# Design review: a helical minibinder against human NEDD8

The binder covered the exposed face of the β-sheet of NEDD8, a human ubiquitin-like protein. This surface has a hydrophobic centre, a rim of loops and polar side chains, and a C-terminal tail leading away from one edge.

Target sequence: MLIKVKTLTGKEIEIDIEPTDKVERIKERVEEKEGIPPQQQRLIYSGKQMNDEKTAADYKILGGSVLHLVLALRGG

Starting binder, 78 residues: NGKKLMYYRILRILTALIAAAIDYLRRHPSRRARRRIARILRRIIRRLRRMMADAEDDELIRATLQIAEEQVDDIENQ

Computed backbone of the complex, before any changes:
């Protein structure tokens, strides 16, 4: 299913994911498109920070859903 | 619009400032410095929340400020 990721640059990127994909995998897809390491990514959906070990289905993400990407640089 | 893009730019600067603070404290560990830097950063975040109160419905703005507060709390509780 296709979802959108919105960033503080105002940019929206589109990624293809499955309901069974873990959030950590979603962050890897974002890295492929934007070059941002997953460790620096915080993904937000419906006002909640998404946990890496949970899946898109756990957050009830559907096709056309918009995720928000916040950068937490130097997390490690 | 133009106001939200300005807020986004300010928040990108905040994100970079927190990252620089974390890097500095990693290279120069000091309990006094950690507490002082955390206090300064909290004051900045509080002021930004007030300035951006008219954009409280923007999920990116809200989430960025929340994550910034969490990072500052982590700095002080190390």
């Amino acid at each position: 299913m296709l979802i959108k990721v919105k960033t503080l640059t105002g940019k929206e990127i589109e990624i293809d994911i499955e309901p069974t994909d873990k959030v950590e995998r979603i962050k890897e897809r974002v890295e492929e498109k934007e070059g941002i390491p997953p460790q620096q990514q915080r993904l937000i959906y419906s006002g909640k920070q998404m946990n890496d070990e949970k899946t898109a289905a756990d957050y009830k993400i559907l096709g056309g859903s918009v995720l928000h990407l916040v950068l937490a640089l130097r997390g490690g | 619009n133009g106001k939200k893009l300005m807020y986004y730019r300010i928040l990108r600067i905040l994100t970079a400032l927190i990252a620089a603070a974390i890097d500095y404290l990693r290279r120069h560990p000091s309990r006094r410095a950690r507490r002082r830097i955390a206090r300064i950063l909290r004051r900045i975040i509080r002021r930004l929340r007030r300035m951006m109160a008219d954009a409280e419905d923007d999920e990116l703005i809200r989430a960025t400020l929340q994550i910034a507060e969490e990072q500052v709390d982590d700095i002080e509780n190390q």

All structures and binding effects described here came from computation rather than experiment.

At the start, the binder's helix 1 lay against NEDD8's L8, L71 and L73. Helix 3 crossed the target's I44, H68 and V70 and reached its R42 and Q49. Each candidate was made from the best design up to that point, called the parent sequence.

## 1. I67W

I67W, in helix 3, sharply reduced predicted binding. The isoleucine had sat against NEDD8's R42, Q49 and V70, whereas the tryptophan variant could not be placed reliably on the target. The indole ring was probably too large for that space.

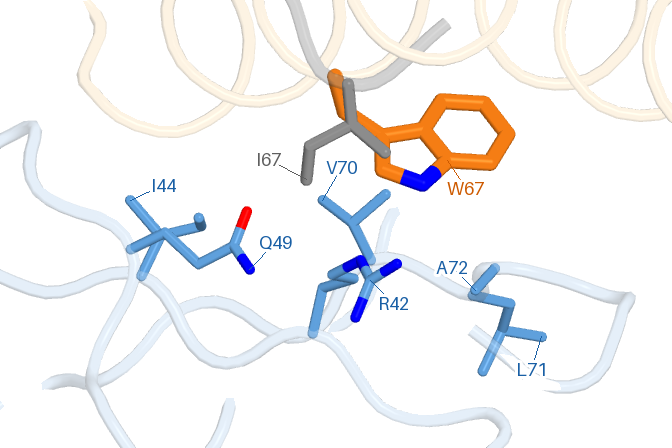
I67W beside NEDD8's R42, Q49 and V70, with the old side chain in gray, the new one in orange and target residues in blue. Only one of the repeated predictions is pictured each time, with dashes for its possible hydrogen bonds; the text goes by what most predictions agree on, which may be fewer bonds.

## 2. L11I, D23E and T64W

With L11I and D23E in helix 1 and T64W in helix 3, predicted affinity fell steeply. The binder's L11 had touched NEDD8's L8 and its T64 had met the target's V70, while D23 had no stable partner. No dependable complex emerged. Crowding by tryptophan was plausible, but the mutations' effects could not be separated.

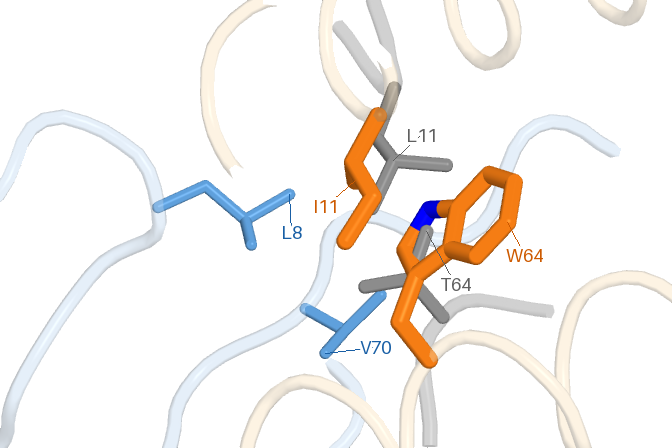
T64W and L11I near NEDD8's L8 and V70.

## 3. A19R, D23E and R62N

Combining A19R and D23E in helix 1 with R62N in helix 3 improved predicted binding, and this candidate became the parent sequence. R19 kept alanine's contact with NEDD8's L73 and added a hydrogen bond to its Q40. E23 grazed the target's L73, while N62 gave up a faint contact with its G47.

Elsewhere, the binder's R26 and Q78 formed hydrogen bonds to the tail's backbone at R74 and G75, respectively, and the binder's D74 also met G75. Its E59 lost hydrogen bonds to the target's S46 and G47. A fuller hold on the tail may have outweighed that loss, though no single mutation could be credited.

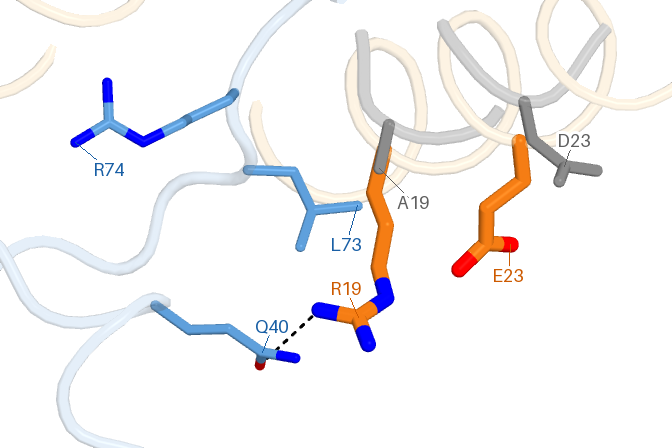
A19R and D23E with NEDD8's Q40, L73 and R74.

## 4. I75T

I75T, near the end of helix 3, made a poorer predicted binder. Isoleucine had only brushed NEDD8's G75, and threonine made no lasting contact. The binder's I22 and D74 also lost touch with that glycine, although its E59 gained contacts elsewhere. The hydrophobic side chain may have helped arrange the binder around the tail.

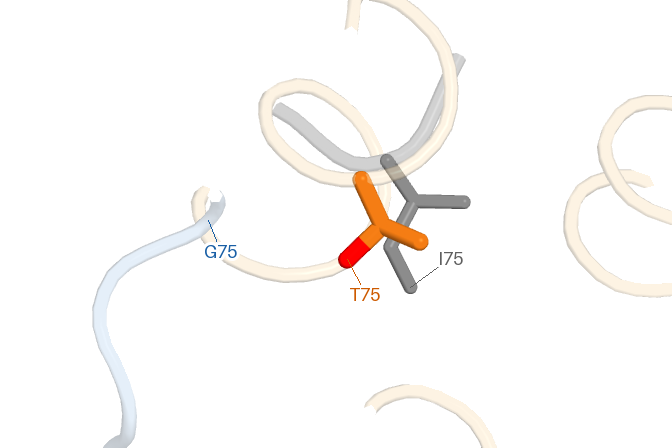
I75T beside NEDD8's G75.

## 5. I22S

Predicted affinity fell with I22S in helix 1. Isoleucine had spanned NEDD8's L73, R74 and G75, but serine reached only L73. Hydrogen bonds from the binder's R19 and R26 to the target also disappeared. A small polar side chain apparently gave the tail too little surface to rest on.

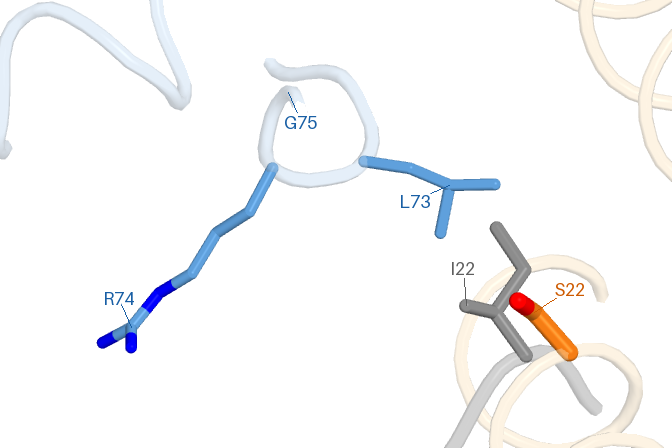
I22S alongside NEDD8's L73, R74 and G75.

## 6. E23F

E23F, in helix 1, was expected to help slightly and was carried forward. Where glutamate had only skimmed NEDD8's L73, phenylalanine settled against it. An aromatic ring is a more natural neighbour for leucine than a carboxylate is, which may account for the small gain.

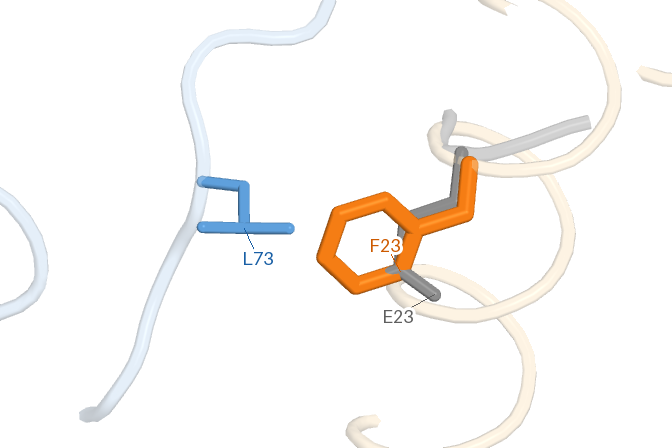
E23F next to NEDD8's L73.

## 7. T64I

The helix 3 mutation T64I gave a far poorer predicted binder. Both side chains touched NEDD8's V70, but the surrounding contacts shifted. The binder's L60 and I67 gained the target's I44, while its Y8 and L11 lost the target's L8 and its R12 lost the backbone hydrogen bond there. Even modest extra bulk seemed to disturb how helix 1 met that loop.

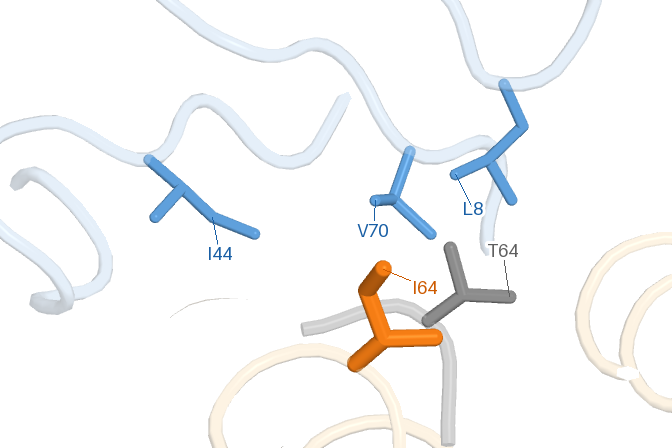
T64I among NEDD8's L8, I44 and V70.

## 8. R12I, R19Q and I75L

Together, R12I and R19Q in helix 1 and I75L in helix 3 greatly reduced predicted binding. I12 still touched NEDD8's L8 but could not replace arginine's hydrogen bond. Q19 exchanged the bond to the target's Q40 for bonds to its A72 and L73 backbone, and L75 lost the target's G75.

The binder's T15 and I22 also lost contacts along the tail, and its R26 came close to the target's like-charged R74. The new hydrogen bonds apparently did not compensate, though the blame could not be assigned to one mutation.

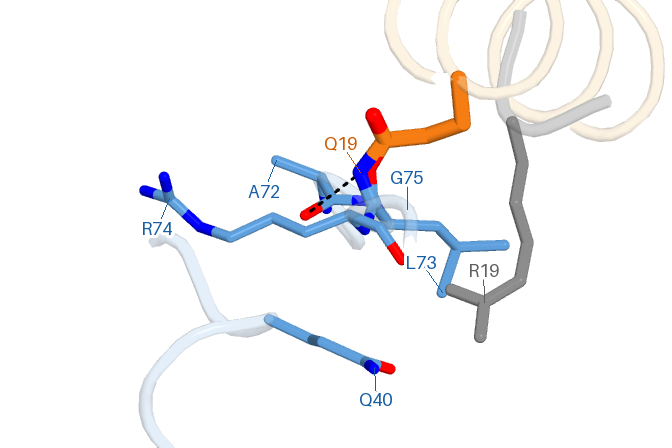
R19Q with NEDD8's Q40, A72, L73 and R74.

## 9. T15I

T15I, in helix 1, was expected to hurt binding. Isoleucine preserved the contact with NEDD8's L71. Farther away, the binder's D74 and I75 lost the target's G75, while D74 gained a salt bridge to the target's R74. These mixed changes did not clearly explain the decline.

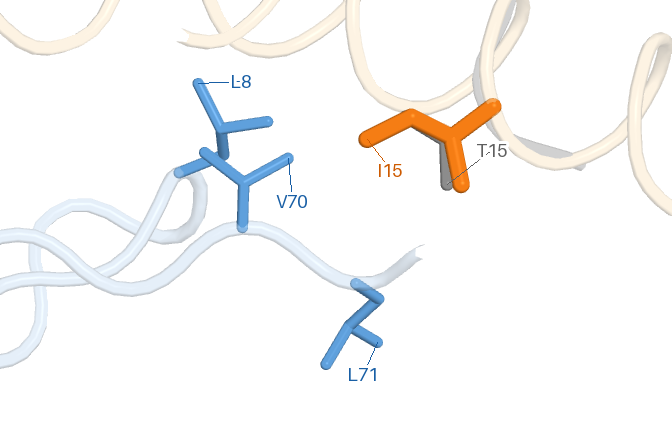
T15I near NEDD8's L8, V70 and L71.

## 10. T15L, I22T and L60S

Predicted affinity dropped sharply when T15L and I22T in helix 1 were combined with L60S in helix 3. In the parent sequence, T15 had met NEDD8's L71, I22 its L73 and G75, and L60 its T7, L8 and H68. The candidate's position on the target was too uncertain to read. Removing hydrophobic surface at both the sheet and the tail was one possible cause.

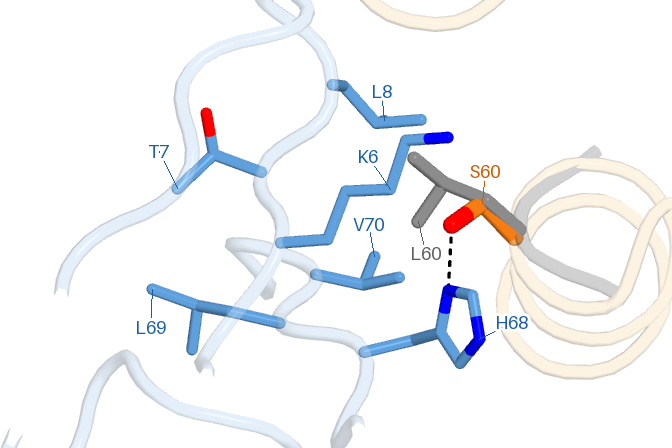
L60S with NEDD8's T7, L8 and H68.

## 11. G2P

G2P, at the start of helix 1, left predicted binding essentially unchanged and was not kept. Neither residue had a steady contact with NEDD8. The binder's T15 lost the target's L71 and its E70 lost a salt bridge to the target's R42, suggesting that individual modelled contacts could come and go with little consequence.

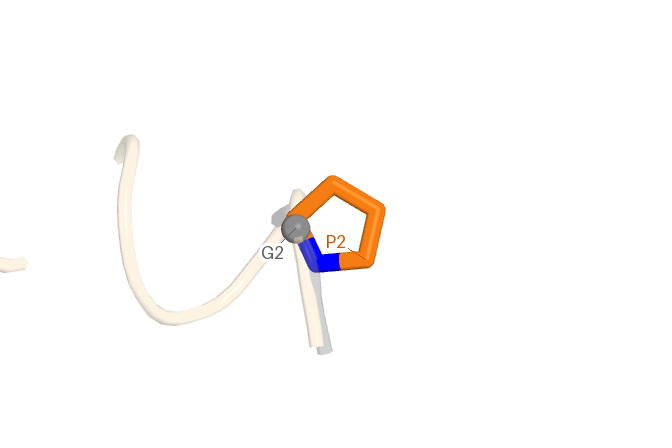
G2P, with no target residue near enough to be drawn.

## 12. D74S

Predicted affinity stayed about level with D74S in helix 3, so the parent sequence was retained. Aspartate had rested against NEDD8's G75, and serine formed a hydrogen bond to that residue's backbone. Losses elsewhere, including the bond from the binder's R19 to the target's Q40, may have offset any benefit.

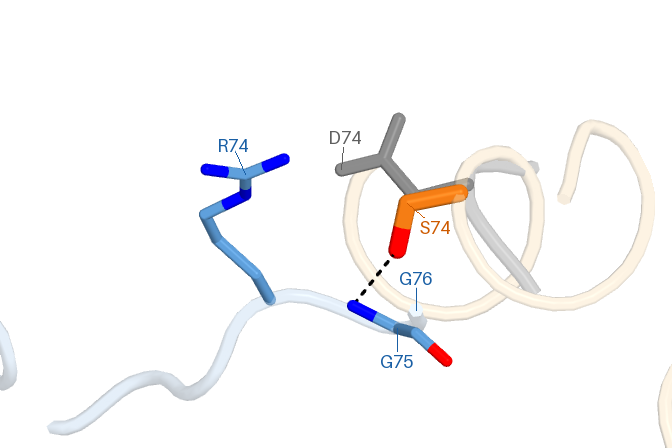
D74S beside NEDD8's R74, G75 and G76.

## 13. R19M

R19M, in helix 1, produced a better predicted binder and was adopted into the parent sequence. Methionine gave up the hydrogen bond to NEDD8's Q40 but stayed against that residue, kept the target's L73 and added its L71. A flexible nonpolar chain probably suited the space by these leucines better than a charged one.

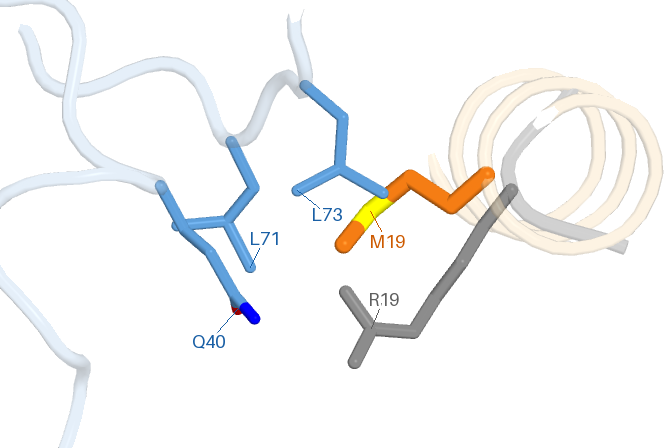
R19M among NEDD8's Q40, L71 and L73.

## 14. T64F

T64F, in helix 3, was expected to hurt badly. The ring touched NEDD8's L8 as well as its V70, but the binder's L11 lost L8, its R12 lost the backbone hydrogen bond there, and its F23 lost the target's L73. The resemblance to T64I suggested that larger side chains here unseated helix 1, even when they made contacts of their own.

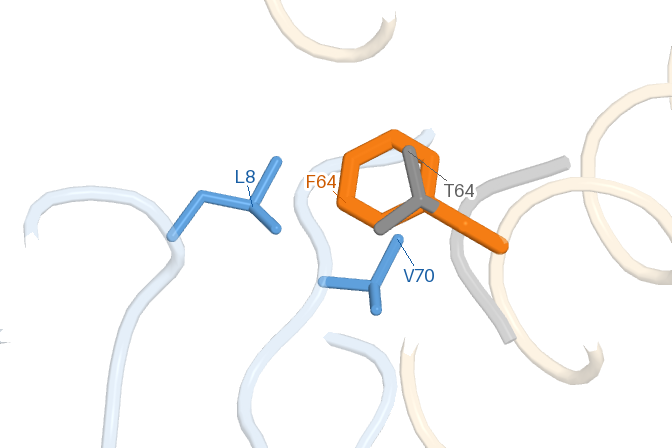
T64F with NEDD8's L8 and V70.

## 15. E59H, I67Y and Q71W

The helix 3 mutations E59H, I67Y and Q71W severely reduced predicted binding. E59 had formed hydrogen bonds to NEDD8's backbone at S46 and G47, and Q71 had done so at the target's L73. I67 had lain against the target's R42, Q49 and V70. No trustworthy bound arrangement was found. Lost hydrogen bonds and added aromatic bulk could both have contributed.

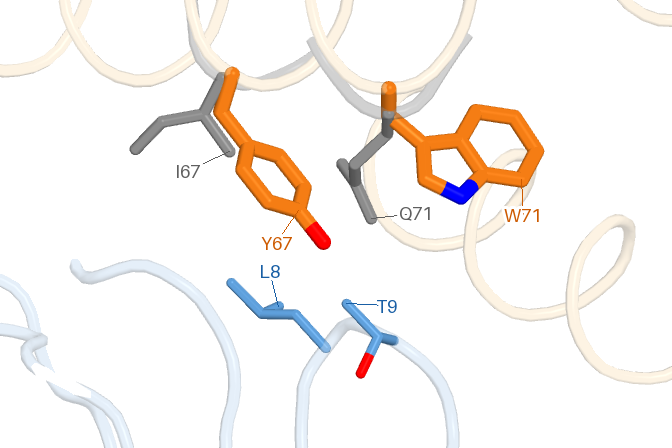
I67Y and Q71W with NEDD8's L8 and T9, the old binder superimposed on the new pose.

## 16. F23E, I67Q and Q71D

A candidate carrying F23E in helix 1 with I67Q and Q71D in helix 3 was a much poorer predicted binder. F23 had covered NEDD8's L73, I67 had reached its V70, and Q71 had engaged its A72 and the L73 backbone. The new contacts could not be modelled with confidence. Polar groups are costly to bury against nonpolar surface, which may explain the combined result.

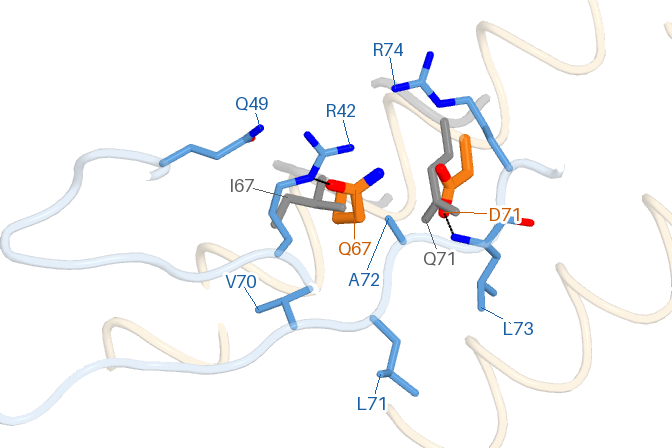
I67Q and Q71D near NEDD8's R42, Q49, V70, A72 and L73.

## 17. R12I

On its own, R12I in helix 1 lowered predicted affinity. Isoleucine maintained contact with NEDD8's L8 and T9, but the hydrogen bond to the L8 backbone was gone. The binder's R26 also approached the target's positively charged R74. Nonpolar contact alone seemed unable to replace arginine's anchoring of this loop.

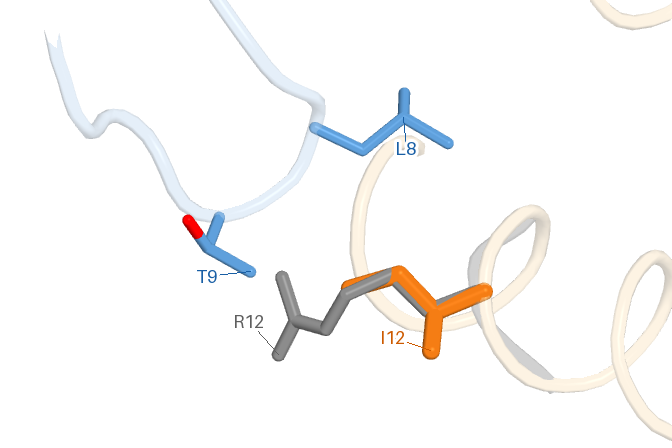
R12I beside NEDD8's L8 and T9.

## 18. D74S

Made again, now in the parent sequence containing M19, D74S reduced predicted binding. Serine once more bonded to the backbone of NEDD8's G75, as did the binder's Q78. However, the binder's F23 lost the target's L73, and its E59 lost the bond to the target's G47. The contacts did not settle why this outcome differed from the earlier one, but in neither setting did serine's hydrogen bond bring a net gain.

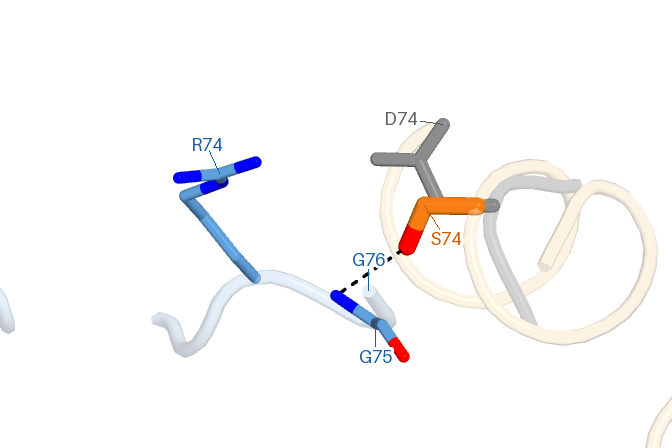
D74S with NEDD8's R74, G75 and G76.

## 19. R26W

Predicted affinity fell a long way with R26W in helix 1. Arginine had donated a hydrogen bond to the backbone of NEDD8's R74, and the tryptophan variant had no well-defined placement. A rigid, bulky ring probably could not reproduce arginine's flexible reach to the tail.

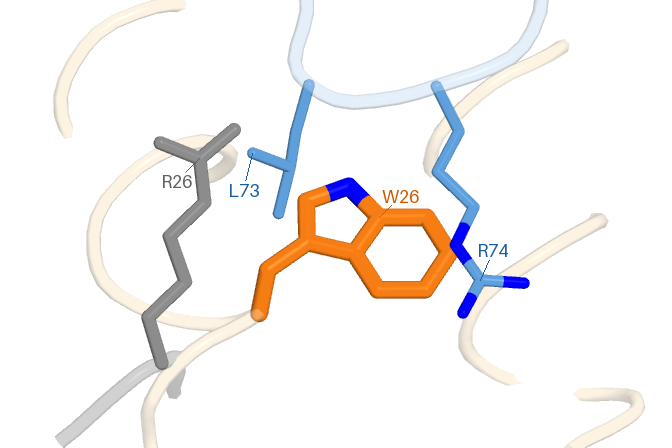
R26W near NEDD8's L73 and R74, the old binder superimposed on the new pose.

## The resulting design

Candidate 13 was the best overall, differing from the start by A19M, D23F and R62N. Its predicted binding was far better than the starting design's, although confidence in the modelled interface was only moderate.

Final sequence: NGKKLMYYRILRILTALIMAAIFYLRRHPSRRARRRIARILRRIIRRLRRMMADAEDDELINATLQIAEEQVDDIENQ

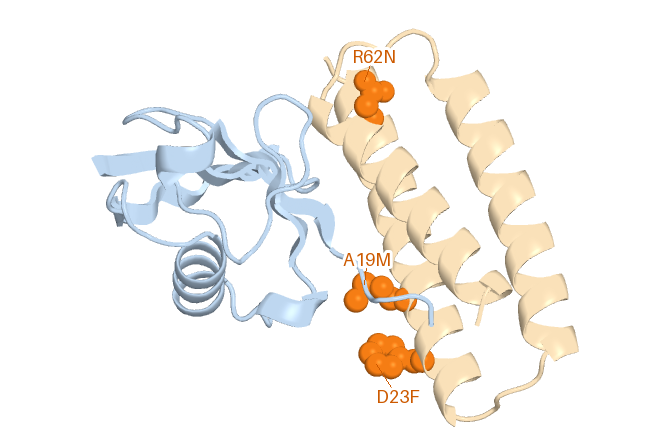
The final complex, with NEDD8 in pale blue, the binder in pale orange and side chains that differ from the start as orange spheres.

## What NEDD8 wants from a binder

The predictions favored preserving the fit over NEDD8's sheet while extending nonpolar contact along its tail. On the sheet and its adjoining loop, the binder's L60, A63, T64 and I67 covered the target's L8, I44, H68 and V70. Position 64 did best with the small threonine and position 67 with isoleucine. Along the tail, the favored binder residues were methionine at 19, isoleucine at 22 and 75, and, by a slight margin, phenylalanine at 23. Threonine was preferred to isoleucine at 15. N62 had no steady contact and was never tested alone.

At the rim, the predictions favored side chains able to hydrogen-bond to the target's backbone, most clearly the binder's R12 and R26. Its E59 and Q71 made similar bonds but were changed only in combinations, and its E70, paired with the target's R42 and Q49, was never varied.

The changes to avoid, on these predictions, were extra bulk at binder positions 64 and 67, small polar residues at 22 and 75, and hydrophobic replacements for R12 and R26. A new hydrogen bond was not enough to justify a mutation, as serine at 74 was at best neutral.